The site on this bacterial STAS domain protein posed a problem of mixed chemistry. Its largely helical surface set leucine, valine and methionine side chains, which favor burial, among serines, an asparagine and arginines, which need either water or polar partners. A minibinder had to accommodate both kinds of group at close quarters.

Target sequence: MLSPKVELRTEQGILYAEFWDCLRLDPAPVKDLLSKYKTAAAEGSRPDLIIDFSGVTFAGSAALSGFVNLQRTCRQNGGRILLCNLEPTVSEAFRLSRLDSMFSFVADPPAAFQALDA

Starting binder sequence: SDDEAEDLQAFINIFKREKGLSFESTPPEEEDGEWEFEFDDPPTEEELRELLEVLIDGYRELQ

All structures and outcomes below were computed with a structural model, so they are plausible predictions that have not been checked by measurement. Each mutant was made from the best design so far, called the incumbent, and compared with it.

## Mutant 1: F11H

The predicted grip of the F11H variant on the target neither tightened nor loosened appreciably. The replacement put a smaller, more polar ring in the binder's first helix. Neither design could be placed reliably on the target, leaving no contacts to compare, and the starting design remained the incumbent.

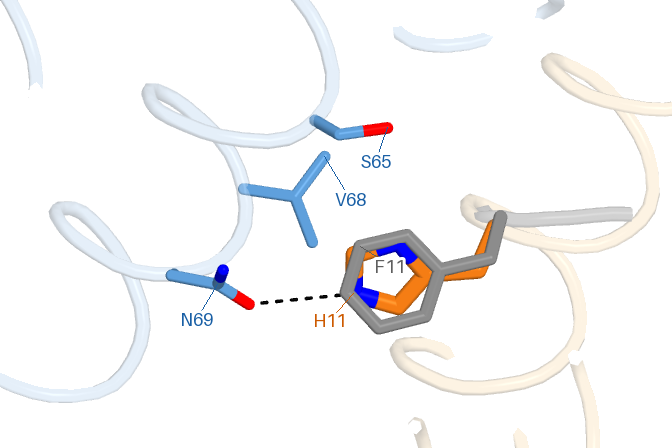
Binder replacement F11H, with the old side chain in gray, the new one in orange and target residues S65, V68 and N69 in blue. Dashes in these pictures mark polar contacts in a single prediction; some don't hold up in repeat predictions, and the text doesn't count them.

## Mutant 2: R17E

The modelled interface after R17E was plausibly more stable. The binder now took up a well-defined position, with E17, in its first helix, resting against target L96. Removing a positive charge may have eased repulsion from this arginine-rich site, since the glutamate itself formed no salt bridge. R17E was carried forward.

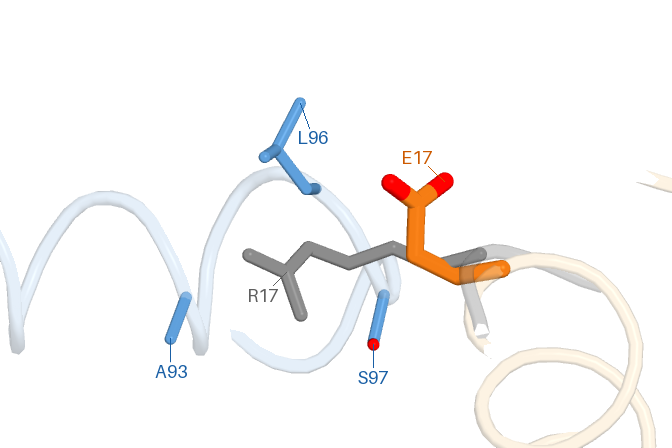
Binder replacement R17E with target residues A93, L96 and S97.

## Mutant 3: E18R

Model output for E18R showed greatly impaired binding to the target. In the incumbent, the first helix's E18 lay against target S61 and hydrogen-bonded to it, whereas the mutant had no dependable placement. A carboxylate readily accepts a hydrogen bond from serine, a role that the longer, positive arginine presumably could not fill. E18 was kept.

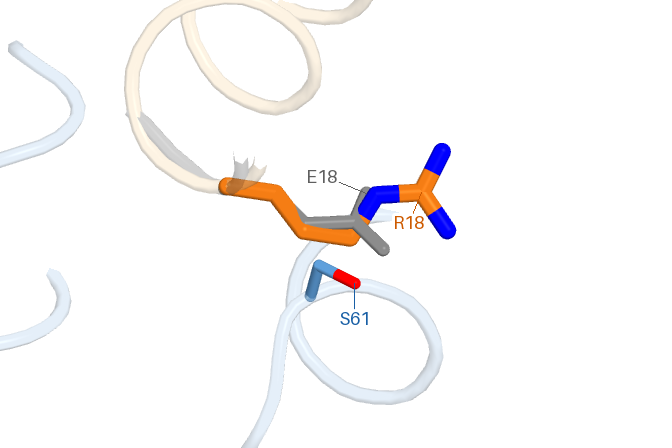
Binder replacement E18R, overlaid on the incumbent's pose, with target residue S61.

## Mutant 4: N13M

The computed result for N13M was weaker binding to the target. Binder N13, in the first helix, had leaned on R98 in a target loop, and with methionine the binding geometry became uncertain. A short polar amide may have suited the arginine's surroundings better than a longer apolar chain. The replacement was dropped.

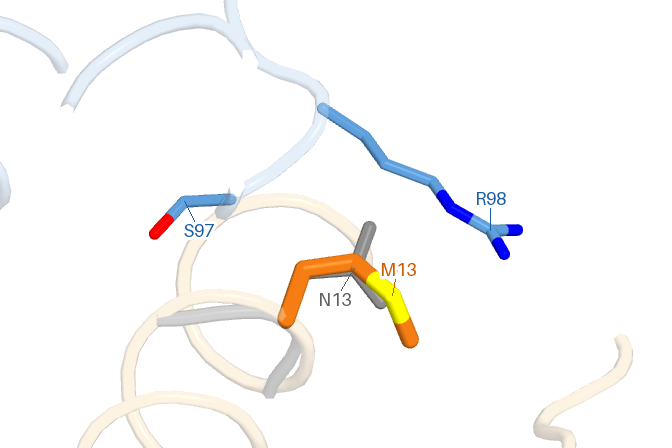
Binder replacement N13M with target residues S97 and R98.

## Mutant 5: E18K

E18K in the binder was expected to lower affinity for the target sharply. It removed the glutamate that bonded to target S61, and no clear docking arrangement survived. Lysine, like arginine, cannot accept that hydrogen bond and brings positive charge toward a positive site, either of which could explain the loss. The incumbent stood.

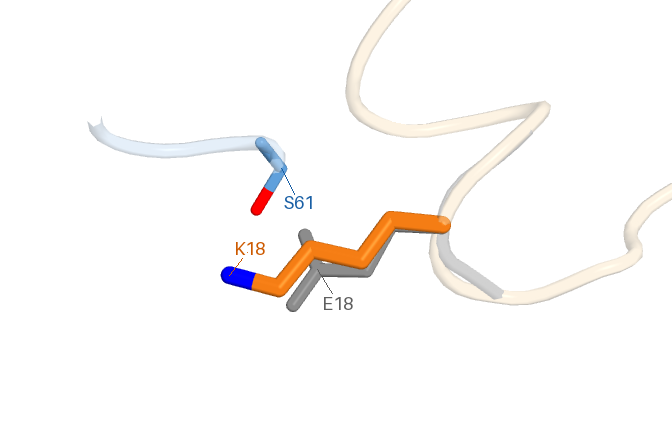
Binder replacement E18K, overlaid on the incumbent's pose, with target residue S61.

## Mutant 6: F11L

The binder bearing F11L outperformed the incumbent in the predictions. Leucine touched target S65 and V68, as phenylalanine had. Elsewhere, target R72 gained a salt bridge with binder D3 and a backbone hydrogen bond with binder L62. The smaller side chain may have let both binder helices settle more favorably against the target. F11L joined R17E in the incumbent.

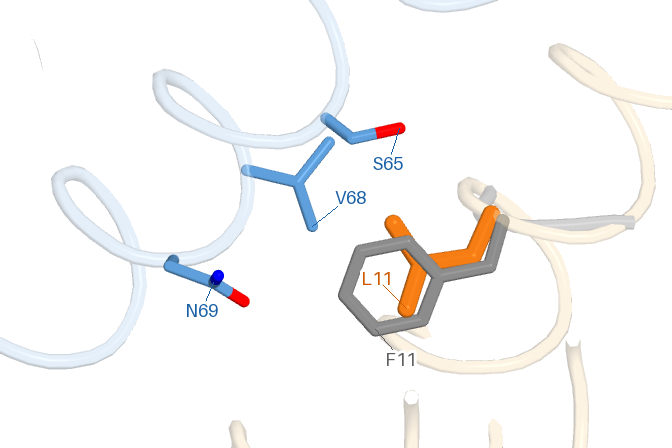
Binder replacement F11L with target residues S65, V68 and N69.

## Mutant 7: E17Y

The modelled grip of the E17Y variant on the target loosened. Tyrosine still met target L96, but binder D3 lost its salt bridge to target R72, and binder E61 its hydrogen bond to target N69. An aromatic ring is ordinarily a reasonable partner for leucine, yet here its bulk may have shifted the binder and disturbed distant contacts. E17 stayed.

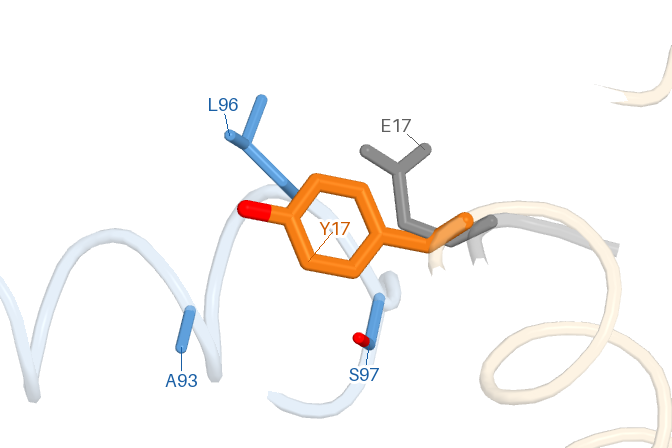
Binder replacement E17Y with target residues A93, L96 and S97.

## Mutant 8: L11M

The predicted interface after L11M was plausibly less stable. Leucine had covered target S65 and V68, while methionine reached only V68, and the salt bridge between binder D3 and target R72 disappeared. Both residues are hydrophobic, so the difference probably lay in shape, leucine being branched and less flexible. L11 was retained.

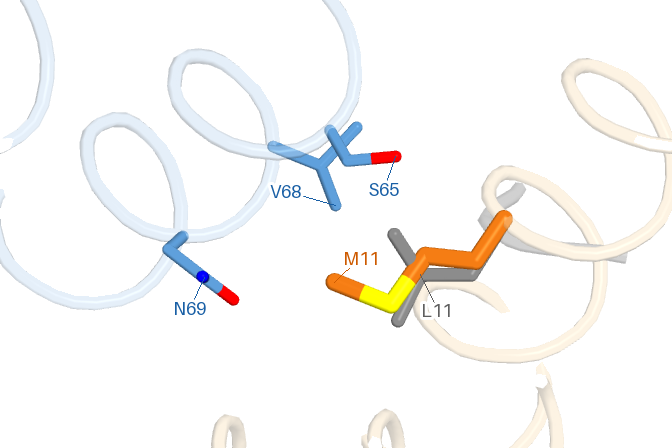
Binder replacement L11M with target residues S65, V68 and N69.

## Mutant 9: N13D

Model output for N13D indicated severely impaired binding to the target. Asparagine had contacted target R98, and an aspartate of nearly the same shape might have paired with that charge, but the mutant could not be positioned with confidence. The contacts did not reveal why. Aspartate and methionine both lack the amide, which suggested that this group mattered, and N13 remained.

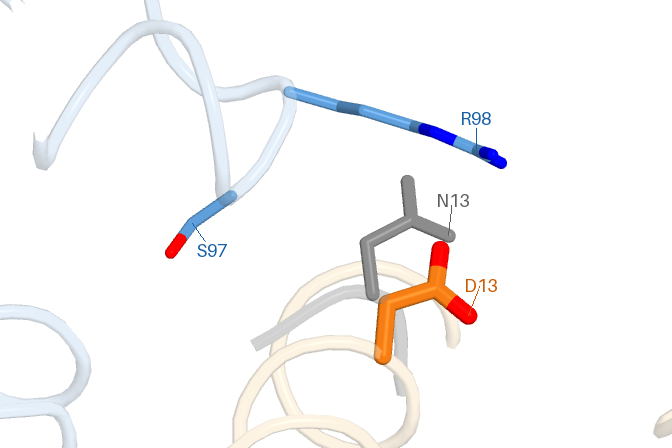
Binder replacement N13D with target residues S97 and R98.

## Mutant 10: L62F

Tighter binding to the target was computed for L62F. At this position in the binder's second helix, near the chain's end, leucine had lain against target N69 and R72. Phenylalanine kept those contacts, although the backbone hydrogen bond to R72 was absent. Its flat ring may have offered a better surface to the planar amide and guanidinium groups. L62F was added to R17E and F11L.

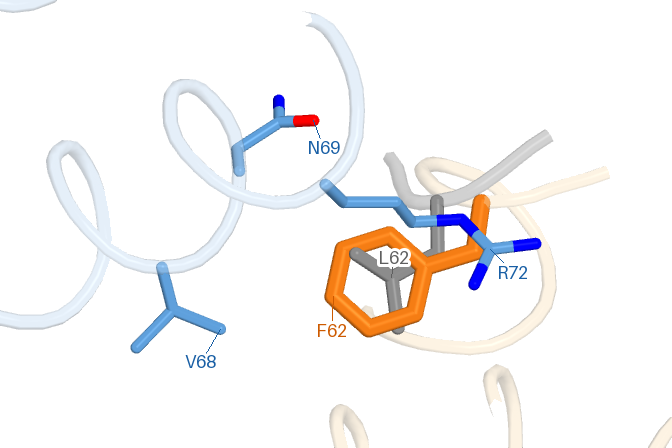
Binder replacement L62F with target residues V68, N69 and R72.

## Mutant 11: L11M alongside F62

L11M in the binder, now combined with F62, was expected to lower affinity for the target substantially. This time methionine preserved the contacts with target S65 and V68, but binder F62 came away from target N69. The larger penalty suggested that positions 11 and 62, though on different helices, depended on each other for their fit. The incumbent was unchanged.

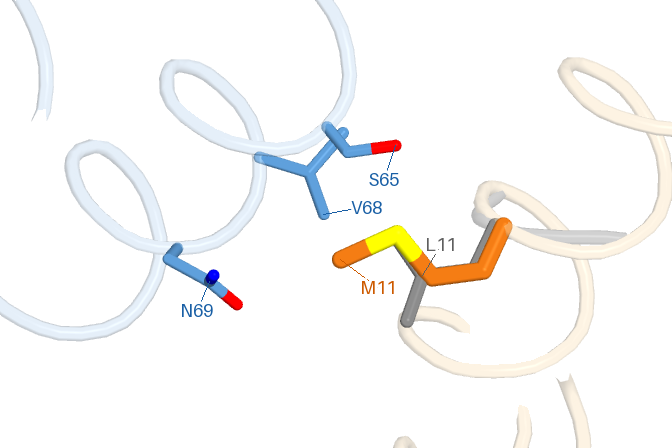
Binder replacement L11M with target residues S65, V68 and N69.

## Mutant 12: D7W

The predicted grip of the D7W variant on the target loosened greatly. In the first helix, D7 had sat against target R72 and formed salt bridges with R72 and R75. Tryptophan touched R72 and V68 but could not form those ion pairs, and binder F62 lost contact with target N69. A new bridge from binder E6 to target R75 apparently did not compensate, and D7 was kept.

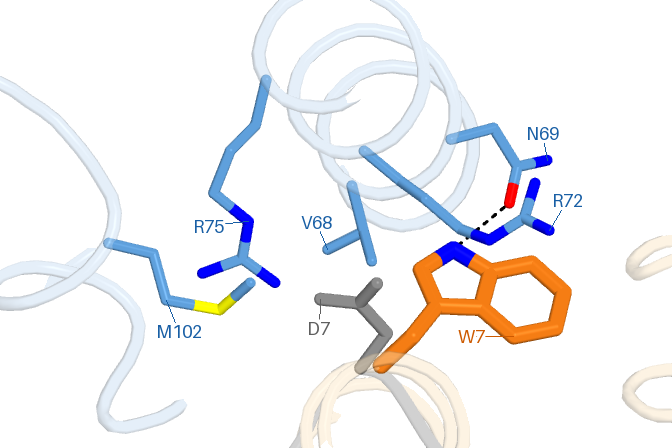
Binder replacement D7W with target residues V68, N69, R72, R75 and M102.

## Mutant 13: D7R

The modelled interface after D7R was plausibly far less stable. Where aspartate had paired with target R72 and R75, the replacement introduced another positive charge, and the binder no longer had a trustworthy orientation. Lost attraction and added repulsion were the likely causes. The mutant was set aside.

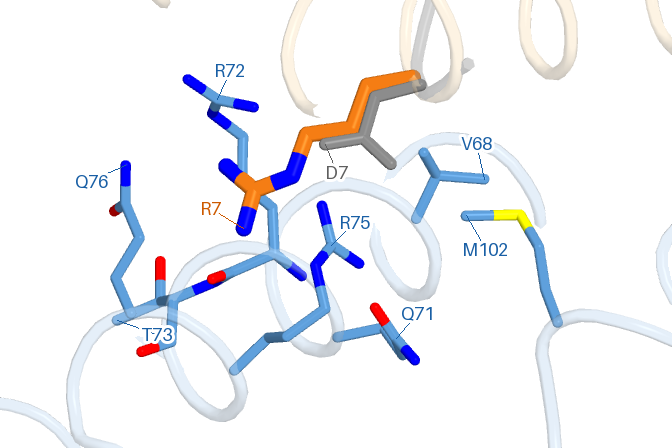
Binder replacement D7R, overlaid on the incumbent's pose, with target residues V68, Q71, R72, T73, R75, Q76 and M102.

## Mutant 14: E4L

Model output for E4L showed improved binding to the target. Near the start of the first helix, glutamate and leucine alike only grazed target R72, so the local contacts explained little. Binder F62, however, now reached target V68 as well. Leucine favors helices and may have acted indirectly, steadying the binder in a shape that seated the ring better. E4L entered the incumbent.

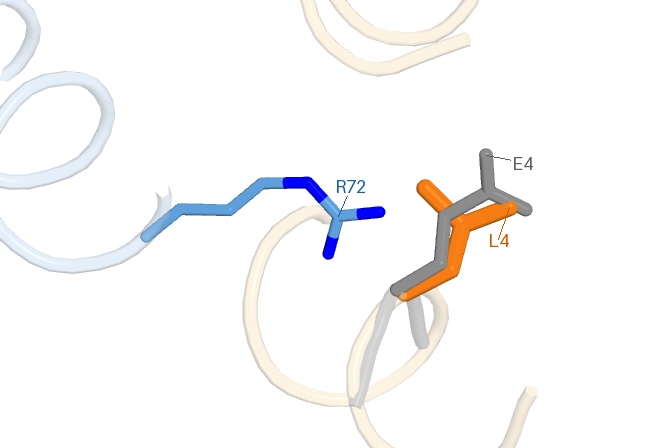
Binder replacement E4L with target residue R72.

## Mutant 15: L11F

The binder bearing L11F underperformed the incumbent by a wide predicted margin. The restored phenylalanine still contacted target S65 and V68, but binder F62 left V68 and N69. Binder E61 exchanged its hydrogen bond to target N69 for a backbone one to R72, and binder K16 came near the like charge of target R98. The larger residue seemingly displaced the second helix, and L11 stayed.

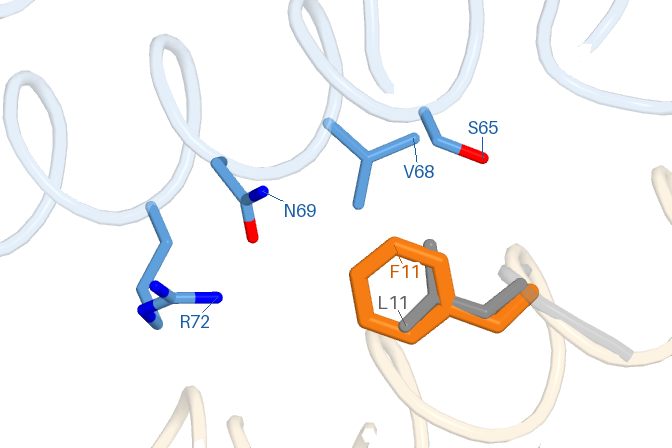
Binder replacement L11F with target residues S65, V68, N69 and R72.

## Mutant 16: E17Q

The computed result for E17Q was essentially unaltered binding to the target. Glutamine rested on target L96 just as glutamate had. A negative charge thus appeared unnecessary here, supporting the idea that R17E had helped mainly by removing arginine. With no clear gain, the incumbent kept E17.

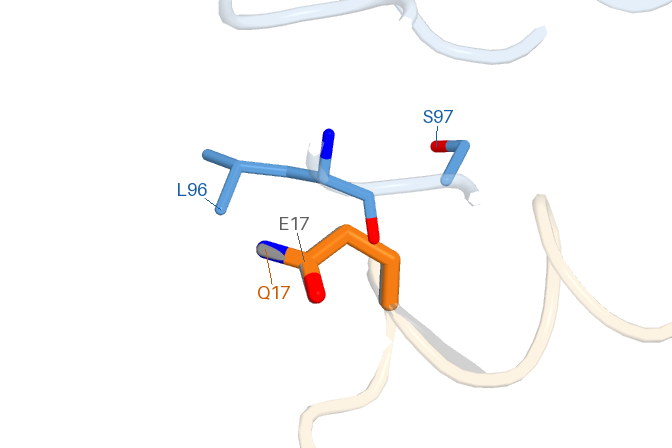
Binder replacement E17Q with target residues L96 and S97.

## Mutant 17: D7L

D7L in the binder was expected to lower affinity for the target markedly. Leucine stayed against target R72 but gave up the salt bridges to R72 and R75, although binder E6 again paired with R75. Binder L11 lost target V68, binder F62 lost V68 and N69, and binder K16 approached the positive target R98. The aspartate's ion pairs probably helped align the wider interface, and the replacement was discarded.

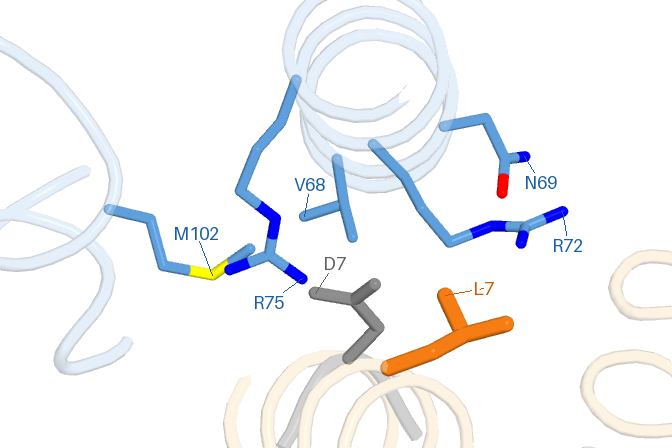
Binder replacement D7L with target residues V68, N69, R72, R75 and M102.

## Mutant 18: L4D

The binder bearing L4D fell far short of the incumbent in the predictions. Aspartate formed a salt bridge with target R72, which leucine had scarcely brushed. Meanwhile binder E61 lost its hydrogen bond to target N69, and binder F62 parted from V68 and N69. The new ion pair may have favored an arrangement that suited the second helix poorly. L4 was retained.

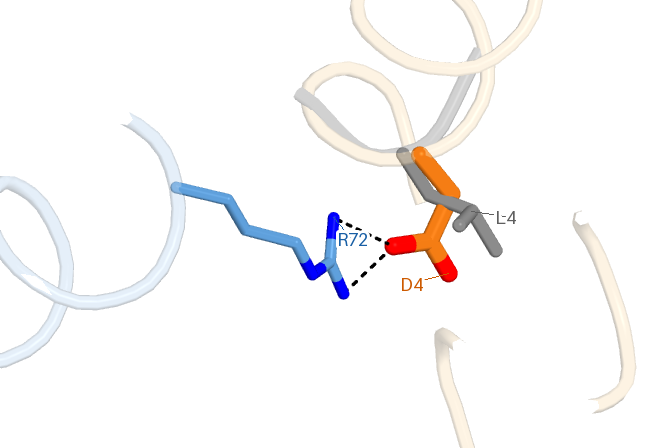
Binder replacement L4D with target residue R72.

## Mutant 19: F62A

The modelled grip of the F62A variant on the target loosened. In the incumbent, F62 spanned target V68, N69 and R72 and by now also made a backbone hydrogen bond to R72. Alanine merely touched R72, and binder E61 lost its bond to N69. Binder L4 made fuller contact with R72, but this apparently could not replace the ring's broad surface. F62 stayed.

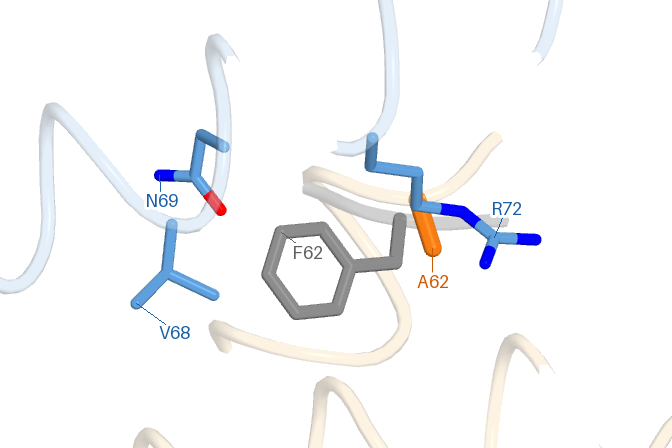
Binder replacement F62A with target residues V68, N69 and R72.

## The resulting design

The best design overall was mutant 14, which carried E4L, F11L, R17E and L62F. It was predicted to bind far better than the starting design, through a confidently modelled interface.

Final binder sequence: SDDLAEDLQALINIFKEEKGLSFESTPPEEEDGEWEFEFDDPPTEEELRELLEVLIDGYREFQ

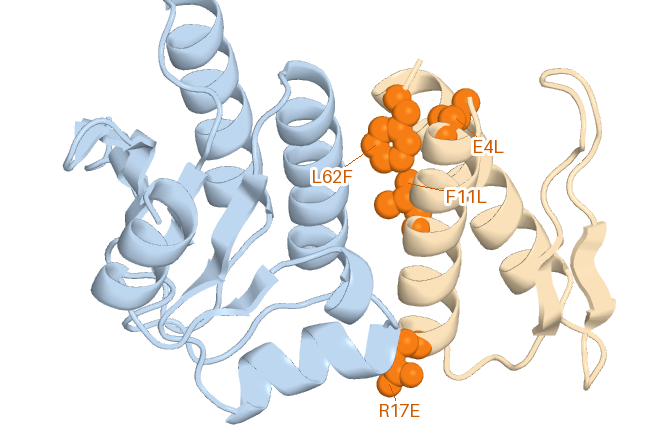
The whole final complex, with the target in pale blue, the binder in pale orange and the side chains changed by E4L, F11L, R17E and L62F as orange spheres.

## What the predictions favored

The predictions favored an apolar stripe along the binder's first helix, with an acidic residue at each end. Binder D7 paired with target R72 and R75, binder E18 hydrogen-bonded to target S61, and every replacement tried at either was very costly. Between them, binder L11 fitted target S65 and V68 better than methionine or phenylalanine did. Binder A10 met target V68 and M102, and binder I14 met S61, L64, S65 and L99, although neither was varied.

Beside that stripe, the model preferred asparagine at binder position 13, against target R98, and glutamate or glutamine at 17, against target L96. On the second helix it favored an aromatic ring at 62, lying across target V68, N69 and R72, next to the hydrogen bond from binder E61 to N69. Leucine was the best residue tried at binder position 4, despite hardly meeting the target.

The choices to avoid, by these predictions, were positive charge at binder positions 7, 17 and 18, hydrophobic residues at 7, large rings at 11 and 17, and methionine at 13. Adding an acid beside a target arginine was no guarantee of improvement, as aspartate at 4 and 13 showed. The favored binder kept its existing acidic anchors while holding both helices against the target.